# Designing a minibinder against TsaE

The target is tRNA threonylcarbamoyladenosine biosynthesis protein TsaE from Cytophagia.

Target sequence: MSPWDKYSITELPEIAASLLRETKDYPNVWLFRGEMGAGKTTLIKEICHQLGVAQSVQSPTFSLVNEYVDGKGKPVYHFDLYRLKNAQEAFDIGLEEYLDSGHLCLVEWPEQAEEFWTFEHLELNVSHVDDAHRKLEVVWRRY

Starting binder sequence: SVKPGSIPLKAIVHQRRENGQIRLDIVNILRDPEGELDEDPIAIIVDDEDDAQEVVRLYRRRGFEVEVIR

Backbone model:
């Protein structure tokens, strides 16, 4: 049984460490799927913390994207597409340029831009097991 | 948890079909710097057999001797 199949908030640091260790050779675009409140943003915060991001990590709201720098000086791009109006807005913020950068892209609400995910990526499906526990399923989409 | 400097030894991969996809339950076996064996279990889901073979190749490139159980 993978520890990703059932974890609590107190186990989240171990989940993020395991995820980063195991996915280092996988695609850099990570799509976080799951219901609102399932723990997607909480997991993203822990991932960024372990990468050495010193900045405050919060879901972007009206900006759709936040740019961070990790502990090695590499960019990390955090998207929240919940408020995305249409494909033109995604084009206007330069979504494709971020996705092609080769840097880590953490994408919340990828459902709002399904036409953009036509290349290798990871899907991270976060769901409830019960009130205190979550499940993470990692899918390698090789397109 | 995997300690820095651990040496990959074996990856045992249980492969099964699940919900139209393939789930790989992978137990990585490593030797830590103190000589003890550690196990590092994870799970990866892929769409088809070709992608599952790519995961197996990845673990071989990481230095594991891979055994696949279907």
């Amino acid at each position: 049984m993978s520890p990703w199949d059932k974890y609590s908030i107190t186990e989240l640091p171990e989940i993020a460490a395991s995820l980063l260790r195991e996915t280092k050779d996988y695609p850099n675009v990570w799509l976080f799927r799951g219901e609102m409140g399932a723990g997607k943003t909480t997991l993203i915060k822990e991932i960024c913390h372990q990468l050495g991001v010193a900045q405050s990590v919060q879901s972007p709201t009206f900006s759709l994207v936040n740019e961070y720098v990790d502990g090695k000086g590499k960019p990390v791009y955090h998207f929240d597409l919940y408020r995305l109006k249409n494909a033109q807005e995604a084009f206007d913020i330069g979504l494709e340029e971020y996705l092609d950068s080769g840097h880590l892209c953490l994408v919340e609400w990828p459902e709002q831009a399904e036409e953009f995910w036509t290349f290798e990526h990871l899907e991270l499906n976060v769901s409830h097991v019960d009130d205190a526990h979550r499940k993470l399923e990692v899918v390698w989409r090789r397109y | 948890s995997v300690k820095p400097g651990s040496i990959p030894l074996k990856a045992i991969v249980h492969q099964r079909r699940e919900n139209g996809q393939i789930r790989l339950d992978i137990v990585n076996i490593l030797r830590d710097p103190e000589g003890e064996l550690d196990e590092d279990p994870i799970a990866i889901i892929v769409d088809d057999e070709d992608d599952a073979q790519e995961v197996v190749r990845l673990y071989r490139r990481r230095g594991f001797e891979v055994e696949v159980i279907r």

None of these binders has been made or tested, so all structures and binding effects are predictions.

## Trial 1: A43T

Q: What happens when A43, in the binder's third strand, becomes threonine?

A: The change is expected to hurt, so the starting design remains the running best. Alanine only grazes target S2, W4 and V138, and threonine adds just a brush with D5. Elsewhere, binder R23 gains a salt bridge to target E137 but nears the positive K135. These contacts do not clearly explain the loss.

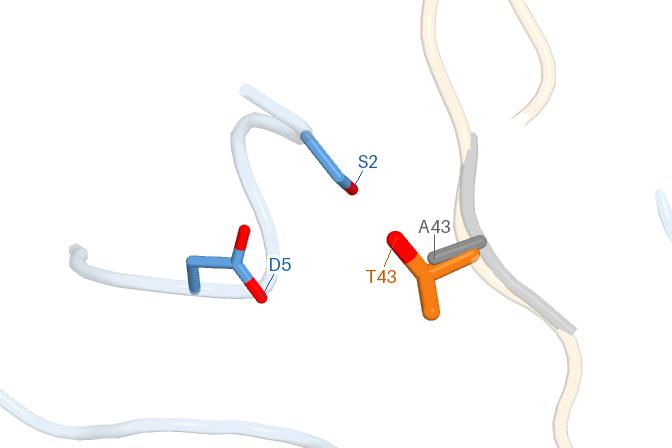
A43T near target S2 and D5, with the old side chain gray, the new one orange and target residues blue. Throughout, dashed lines are the polar contacts of just the one model drawn; only those that persist from model to model count as bonds in the text.

## Trial 2: V2Y

Q: How does a large aromatic tyrosine compare with valine in the binder's N-terminal loop?

A: Predicted binding is about the same, and V2 stays. Both side chains rest against target R21, and the ring finds no additional partner.

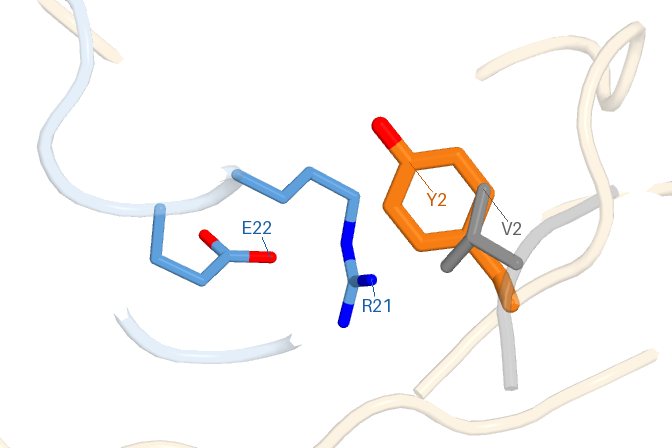
V2Y beside target R21 and E22.

## Trial 3: I45M

Q: Suppose flexible methionine replaces I45 in the binder's third strand. What follows?

A: Methionine is expected to hurt, and isoleucine is kept. Either residue lies against target E137 and V139 and makes backbone hydrogen bonds with V138 and W140, pairing strand with strand. Isoleucine branches at its beta carbon, which favors strand geometry, so unbranched methionine may support that pairing less well. Binder R23 also moves near the like charge of target K135.

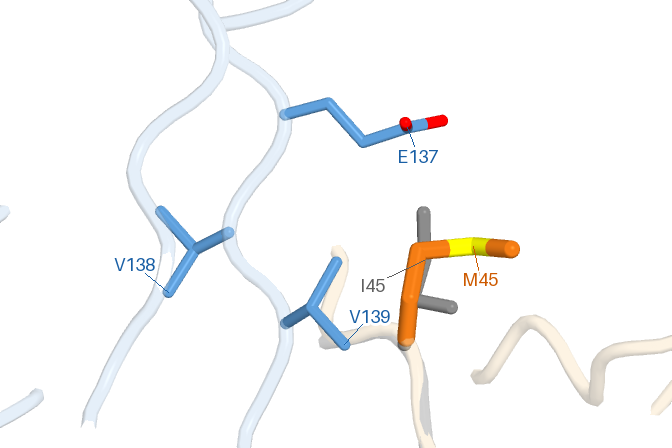
I45M with target E137, V138 and V139.

## Trial 4: L58I

Q: Does it matter if L58, in the binder's first helix, becomes its isomer isoleucine?

A: It is expected to help, and L58I enters the running best. Isoleucine keeps leucine's contacts with target D25 and Y26 and also reaches W140, as binder V46 now does. Moving the branch probably fits more nonpolar surface around that tryptophan.

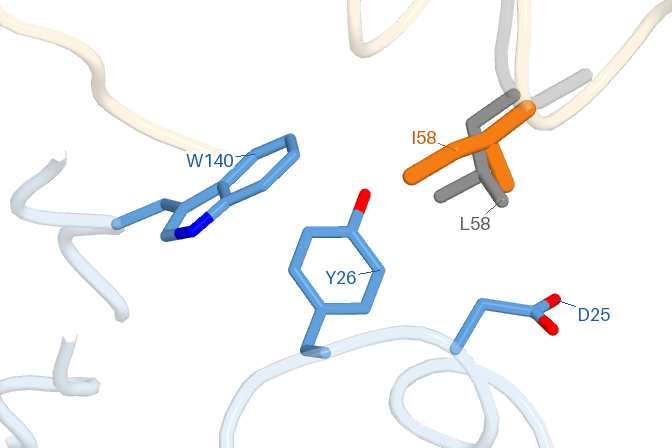
L58I among target D25, Y26 and W140.

## Trial 5: P41Y

Q: What comes of trading proline for tyrosine in the binder's third strand?

A: Little difference is expected, so P41 remains. Tyrosine sits against target P3, as proline does, and its extra surface brings no new contact.

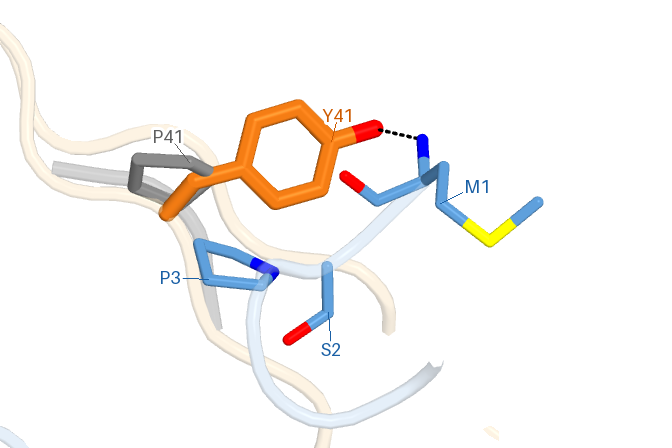
P41Y near target M1, S2 and P3.

## Trial 6: I42F

Q: One step along the strand, how does phenylalanine fare in place of binder I42?

A: This change is expected to help, and it joins L58I in the running best. The ring retains isoleucine's contacts with target W4 and E22 and extends to V138. Binder P41 gains a backbone hydrogen bond to target W4, and binder I44 now meets target W140. Fuller packing seems to seat the whole strand better, even though binder D40 ends up near the like charge of target E14.

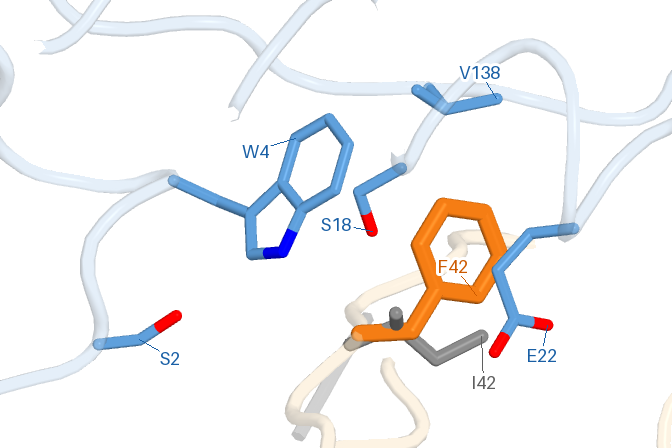
I42F with target S2, W4, S18, E22 and V138.

## Trial 7: F42L

Q: What if binder position 42 holds leucine, another hydrophobic residue?

A: Leucine is expected to hurt, so F42 stays. It touches target W4 and E22 but loses V138, and the hydrogen bond from binder P41 to target W4 disappears. Some like-charge pairs separate too, but the ring's reach apparently matters more.

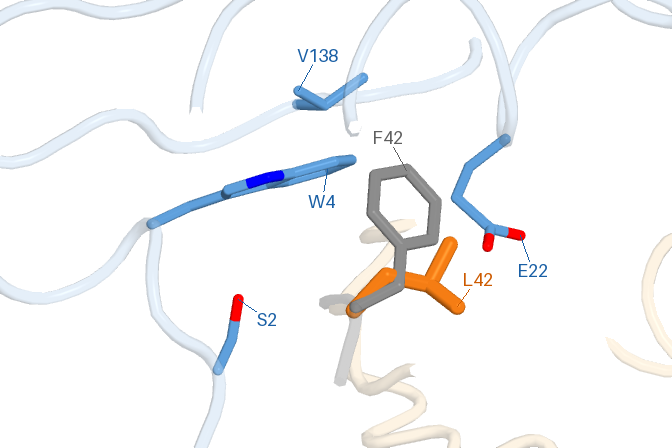
F42L with target S2, W4, E22 and V138.

## Trial 8: S1K

Q: What does a positive lysine do in place of the binder's first residue, serine?

A: The predicted effect is neutral, and S1 is retained. Serine scarcely meets target E14, whereas lysine forms a salt bridge with it. At a chain end, competition from water and the cost of ordering a mobile residue may cancel the attraction.

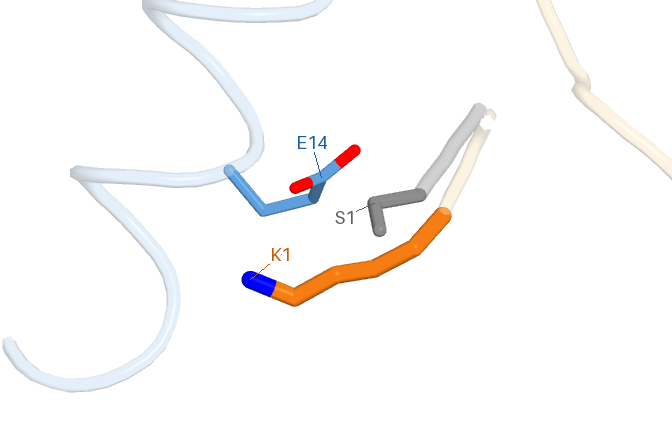
S1K beside target E14.

## Trial 9: I45V

Q: How does the design respond when binder I45 is shortened to valine?

A: No real shift in binding is expected, and I45 stays. Valine preserves the packing against target E137 and V139 and the backbone bonds to V138 and W140. It is also beta-branched, which supports the idea that shape counts for more here than an extra carbon.

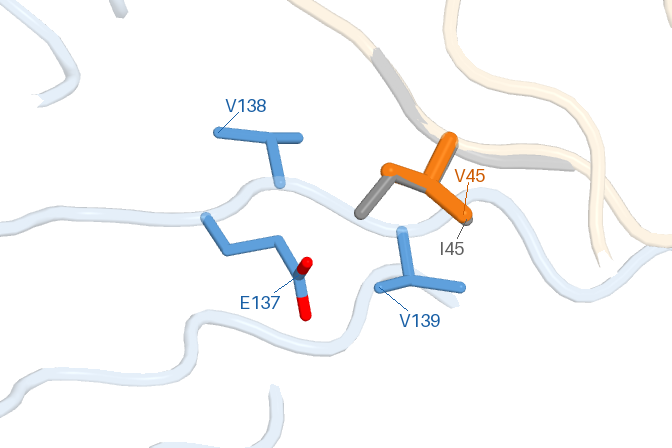
I45V alongside target E137, V138 and V139.

## Trial 10: F42N

Q: What is the effect of polar asparagine at binder position 42?

A: It is expected to hurt badly, and F42 is kept. Phenylalanine nestles among target W4, E22 and V138, but the asparagine variant cannot be placed reliably on the target, so its contacts are unknown. A small amide is presumably a poor substitute for the ring's broad nonpolar surface.

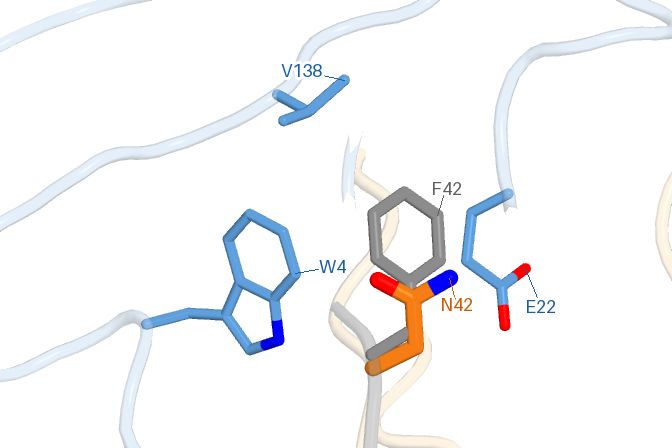
F42N laid onto the earlier design's pose, with target W4, E22 and V138.

## Trial 11: D40L

Q: Suppose leucine replaces the negative D40 in the binder's third strand. How does it compare?

A: The two come out roughly level in predicted binding, so D40 remains. Aspartate forms a salt bridge with target R21 but lies near the negative E14 and E22, while leucine merely skims R21. Losing attraction and repulsion together may balance out.

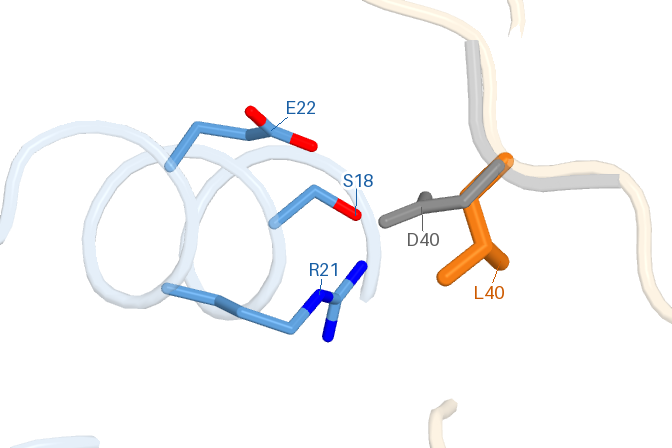
D40L near target S18, R21 and E22.

## Trial 12: Y59F

Q: What happens when Y59, in the binder's first helix, loses its hydroxyl to become phenylalanine?

A: Removing it is expected to hurt, and tyrosine stays. Tyrosine leans on target E22 and hydrogen-bonds to it, whereas phenylalanine cannot make that bond and hardly reaches E22. Binder F42 also loses target V138, and binder P41 loses its bond to target W4. The hydroxyl may therefore steady the neighboring interface as well.

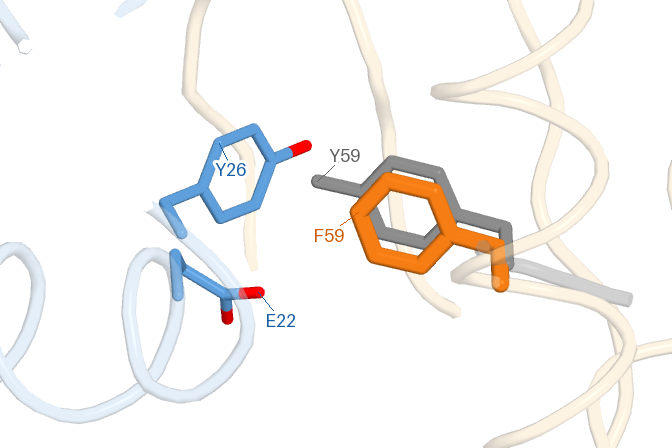
Y59F with target E22 and Y26.

## Trial 13: Y59H

Q: And how does histidine fare in place of binder Y59?

A: It is expected neither to help nor to hurt, leaving Y59 in place. Histidine gives up the packing against target E22 but keeps a hydrogen bond to it, and binder D40 gains one to target S18. Taken with Y59F, this suggests that donating a hydrogen bond is the position's main job.

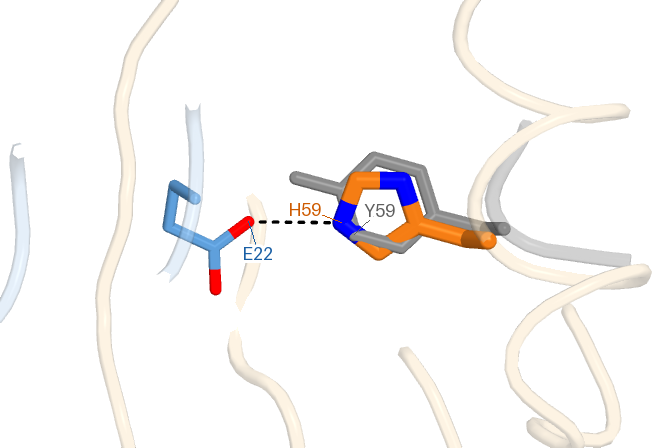
Y59H beside target E22.

## Trial 14: D47Q

Q: In the loop after the binder's third strand, what does swapping aspartate for uncharged glutamine do?

A: Modelled binding holds about steady, and D47 is kept. Both residues lie against target R141, with glutamine replacing the salt bridge by a hydrogen bond. A neutral polar partner appears sufficient for this arginine.

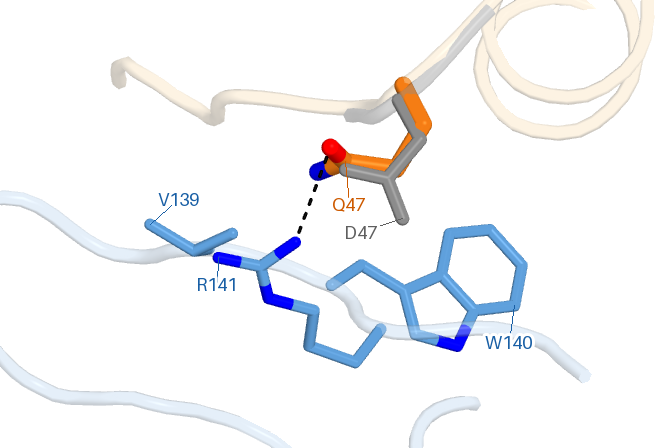
D47Q near target V139, W140 and R141.

## Trial 15: E18Y

Q: What if tyrosine takes over from glutamate in the binder's first strand?

A: The prediction is essentially a tie, so E18 stays. Glutamate sits near the like charge of target E137, while tyrosine packs against E137 and hydrogen-bonds to it. Binder R23 gains a salt bridge to the same residue. The contacts look more favorable and leave the tie unexplained.

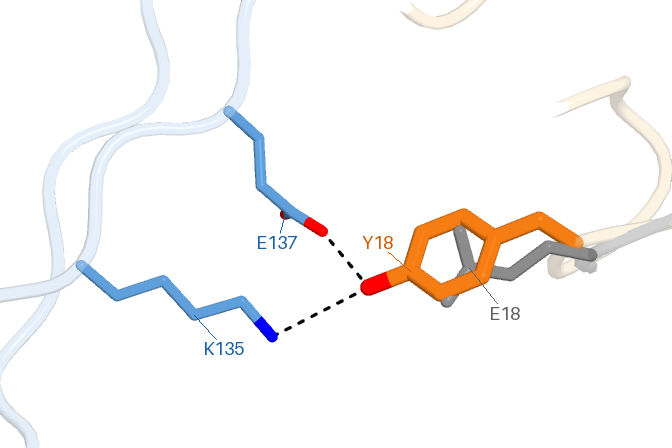
E18Y with target K135 and E137.

## Trial 16: I45F

Q: How does an aromatic ring suit binder position 45?

A: Here phenylalanine is expected to hurt, and I45 remains. It keeps the backbone pairing and adds target V138 to its packing partners E137 and V139. Binder A43 gains a backbone hydrogen bond to target S2, but binder P41 loses its bond to target W4. Like methionine, phenylalanine lacks a beta branch, which may outweigh the added contact.

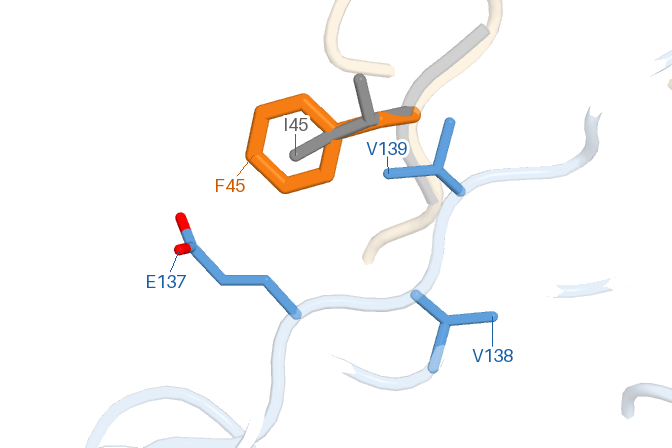
I45F against target E137, V138 and V139.

## Trial 17: D51S

Q: What follows when D51, in the binder's first helix, shrinks to serine?

A: Binding is expected to be much the same, and D51 is retained. Aspartate rests against target R142 in a salt bridge, while serine offers just a hydrogen bond. As with D47Q, the charge seems dispensable when a polar contact survives.

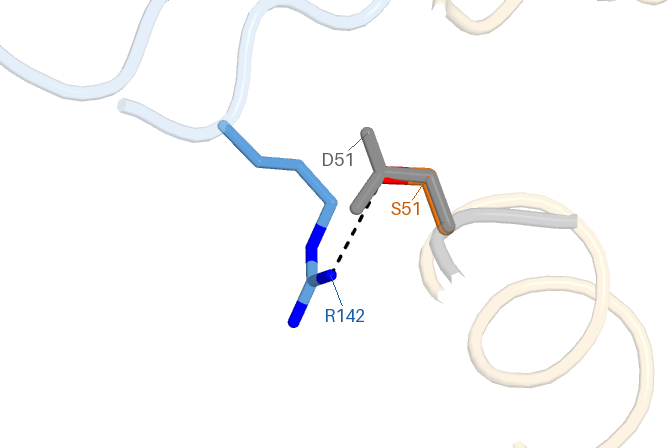
D51S beside target R142.

## Trial 18: V55K

Q: A turn further along the binder's helix, how does lysine compare with valine?

A: Lysine is expected to hurt, so V55 stays. Both touch target W140, and lysine adds a salt bridge to target E120. Binder D47 and D48 gain polar contacts with target R142, as binder Y59 does with target Y26. However, binder F42 loses target V138, and binder P41 loses its bond to target W4. The new polar contacts apparently cannot repay that disruption.

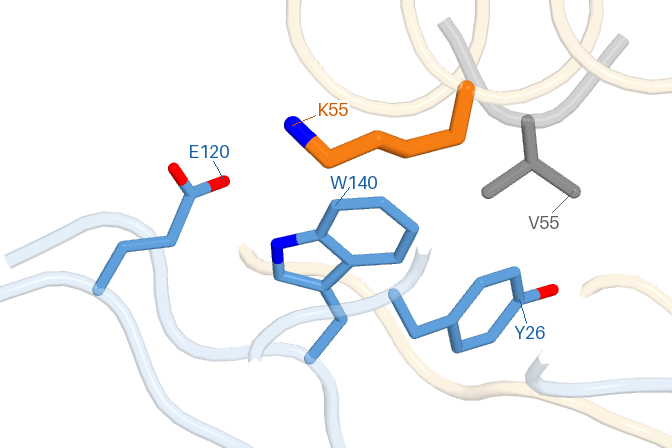
V55K among target Y26, E120 and W140.

## Trial 19: A43V

Q: What does valine do in place of A43 in the binder's third strand?

A: No appreciable effect is predicted, and alanine is kept. Alanine lightly brushes target W4 and V138, while valine presses more fully against W4. Similarly shaped threonine is expected to hurt, perhaps through its polarity, although that trial uses an earlier running best.

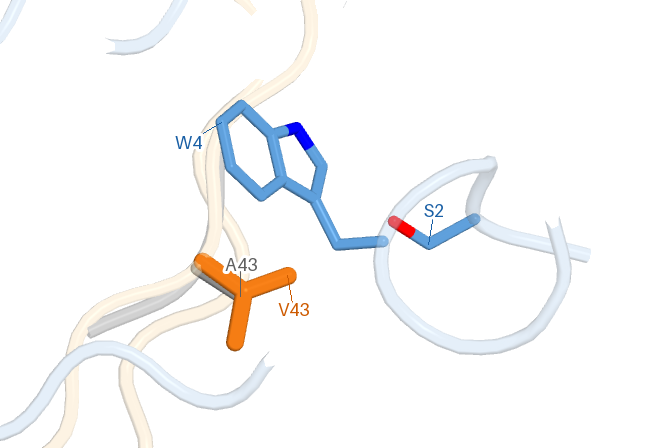
A43V near target S2 and W4.

## The overall best design

The best design carries L58I and I42F. Together they are expected to help greatly relative to the start, and the interface is modelled with confidence.

Final binder sequence: SVKPGSIPLKAIVHQRRENGQIRLDIVNILRDPEGELDEDPFAIIVDDEDDAQEVVRIYRRRGFEVEVIR

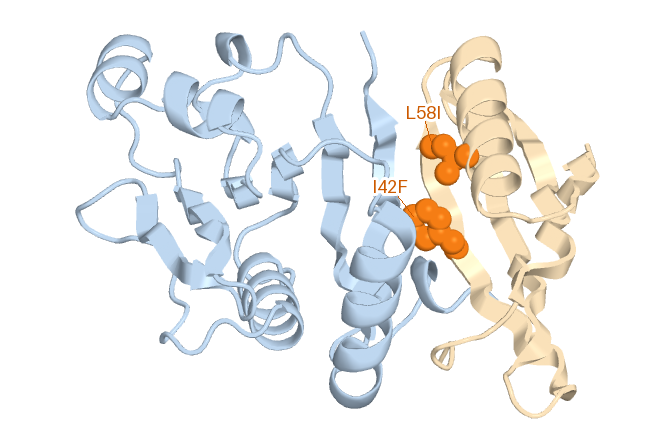
The whole final complex, with the target pale blue, the binder pale orange and the changed side chains, F42 and I58, as orange spheres.

## What TsaE wants from a binder

The predictions favor a binder strand that pairs with the backbone of target V138 and W140, with close nonpolar packing around it. Binder position 42 does best with phenylalanine, which spans target W4, E22 and V138. Position 45 favors beta-branched isoleucine or valine. Isoleucine at 58 joins binder I44, V46 and V55 around target W140, and position 59 favors a hydrogen-bond donor for target E22, either tyrosine or histidine.

Binder positions 47 and 51, facing target R141 and R142, each tolerate a neutral polar substitute. The changes tried at binder positions 1, 2, 18, 40 and 41 make little predicted difference.

The predictions argue against smaller or, especially, polar residues at binder position 42, methionine or phenylalanine at 45, threonine at 43, lysine at 55 and loss of the donor at 59. An added salt bridge is not in itself a sign of stronger predicted binding.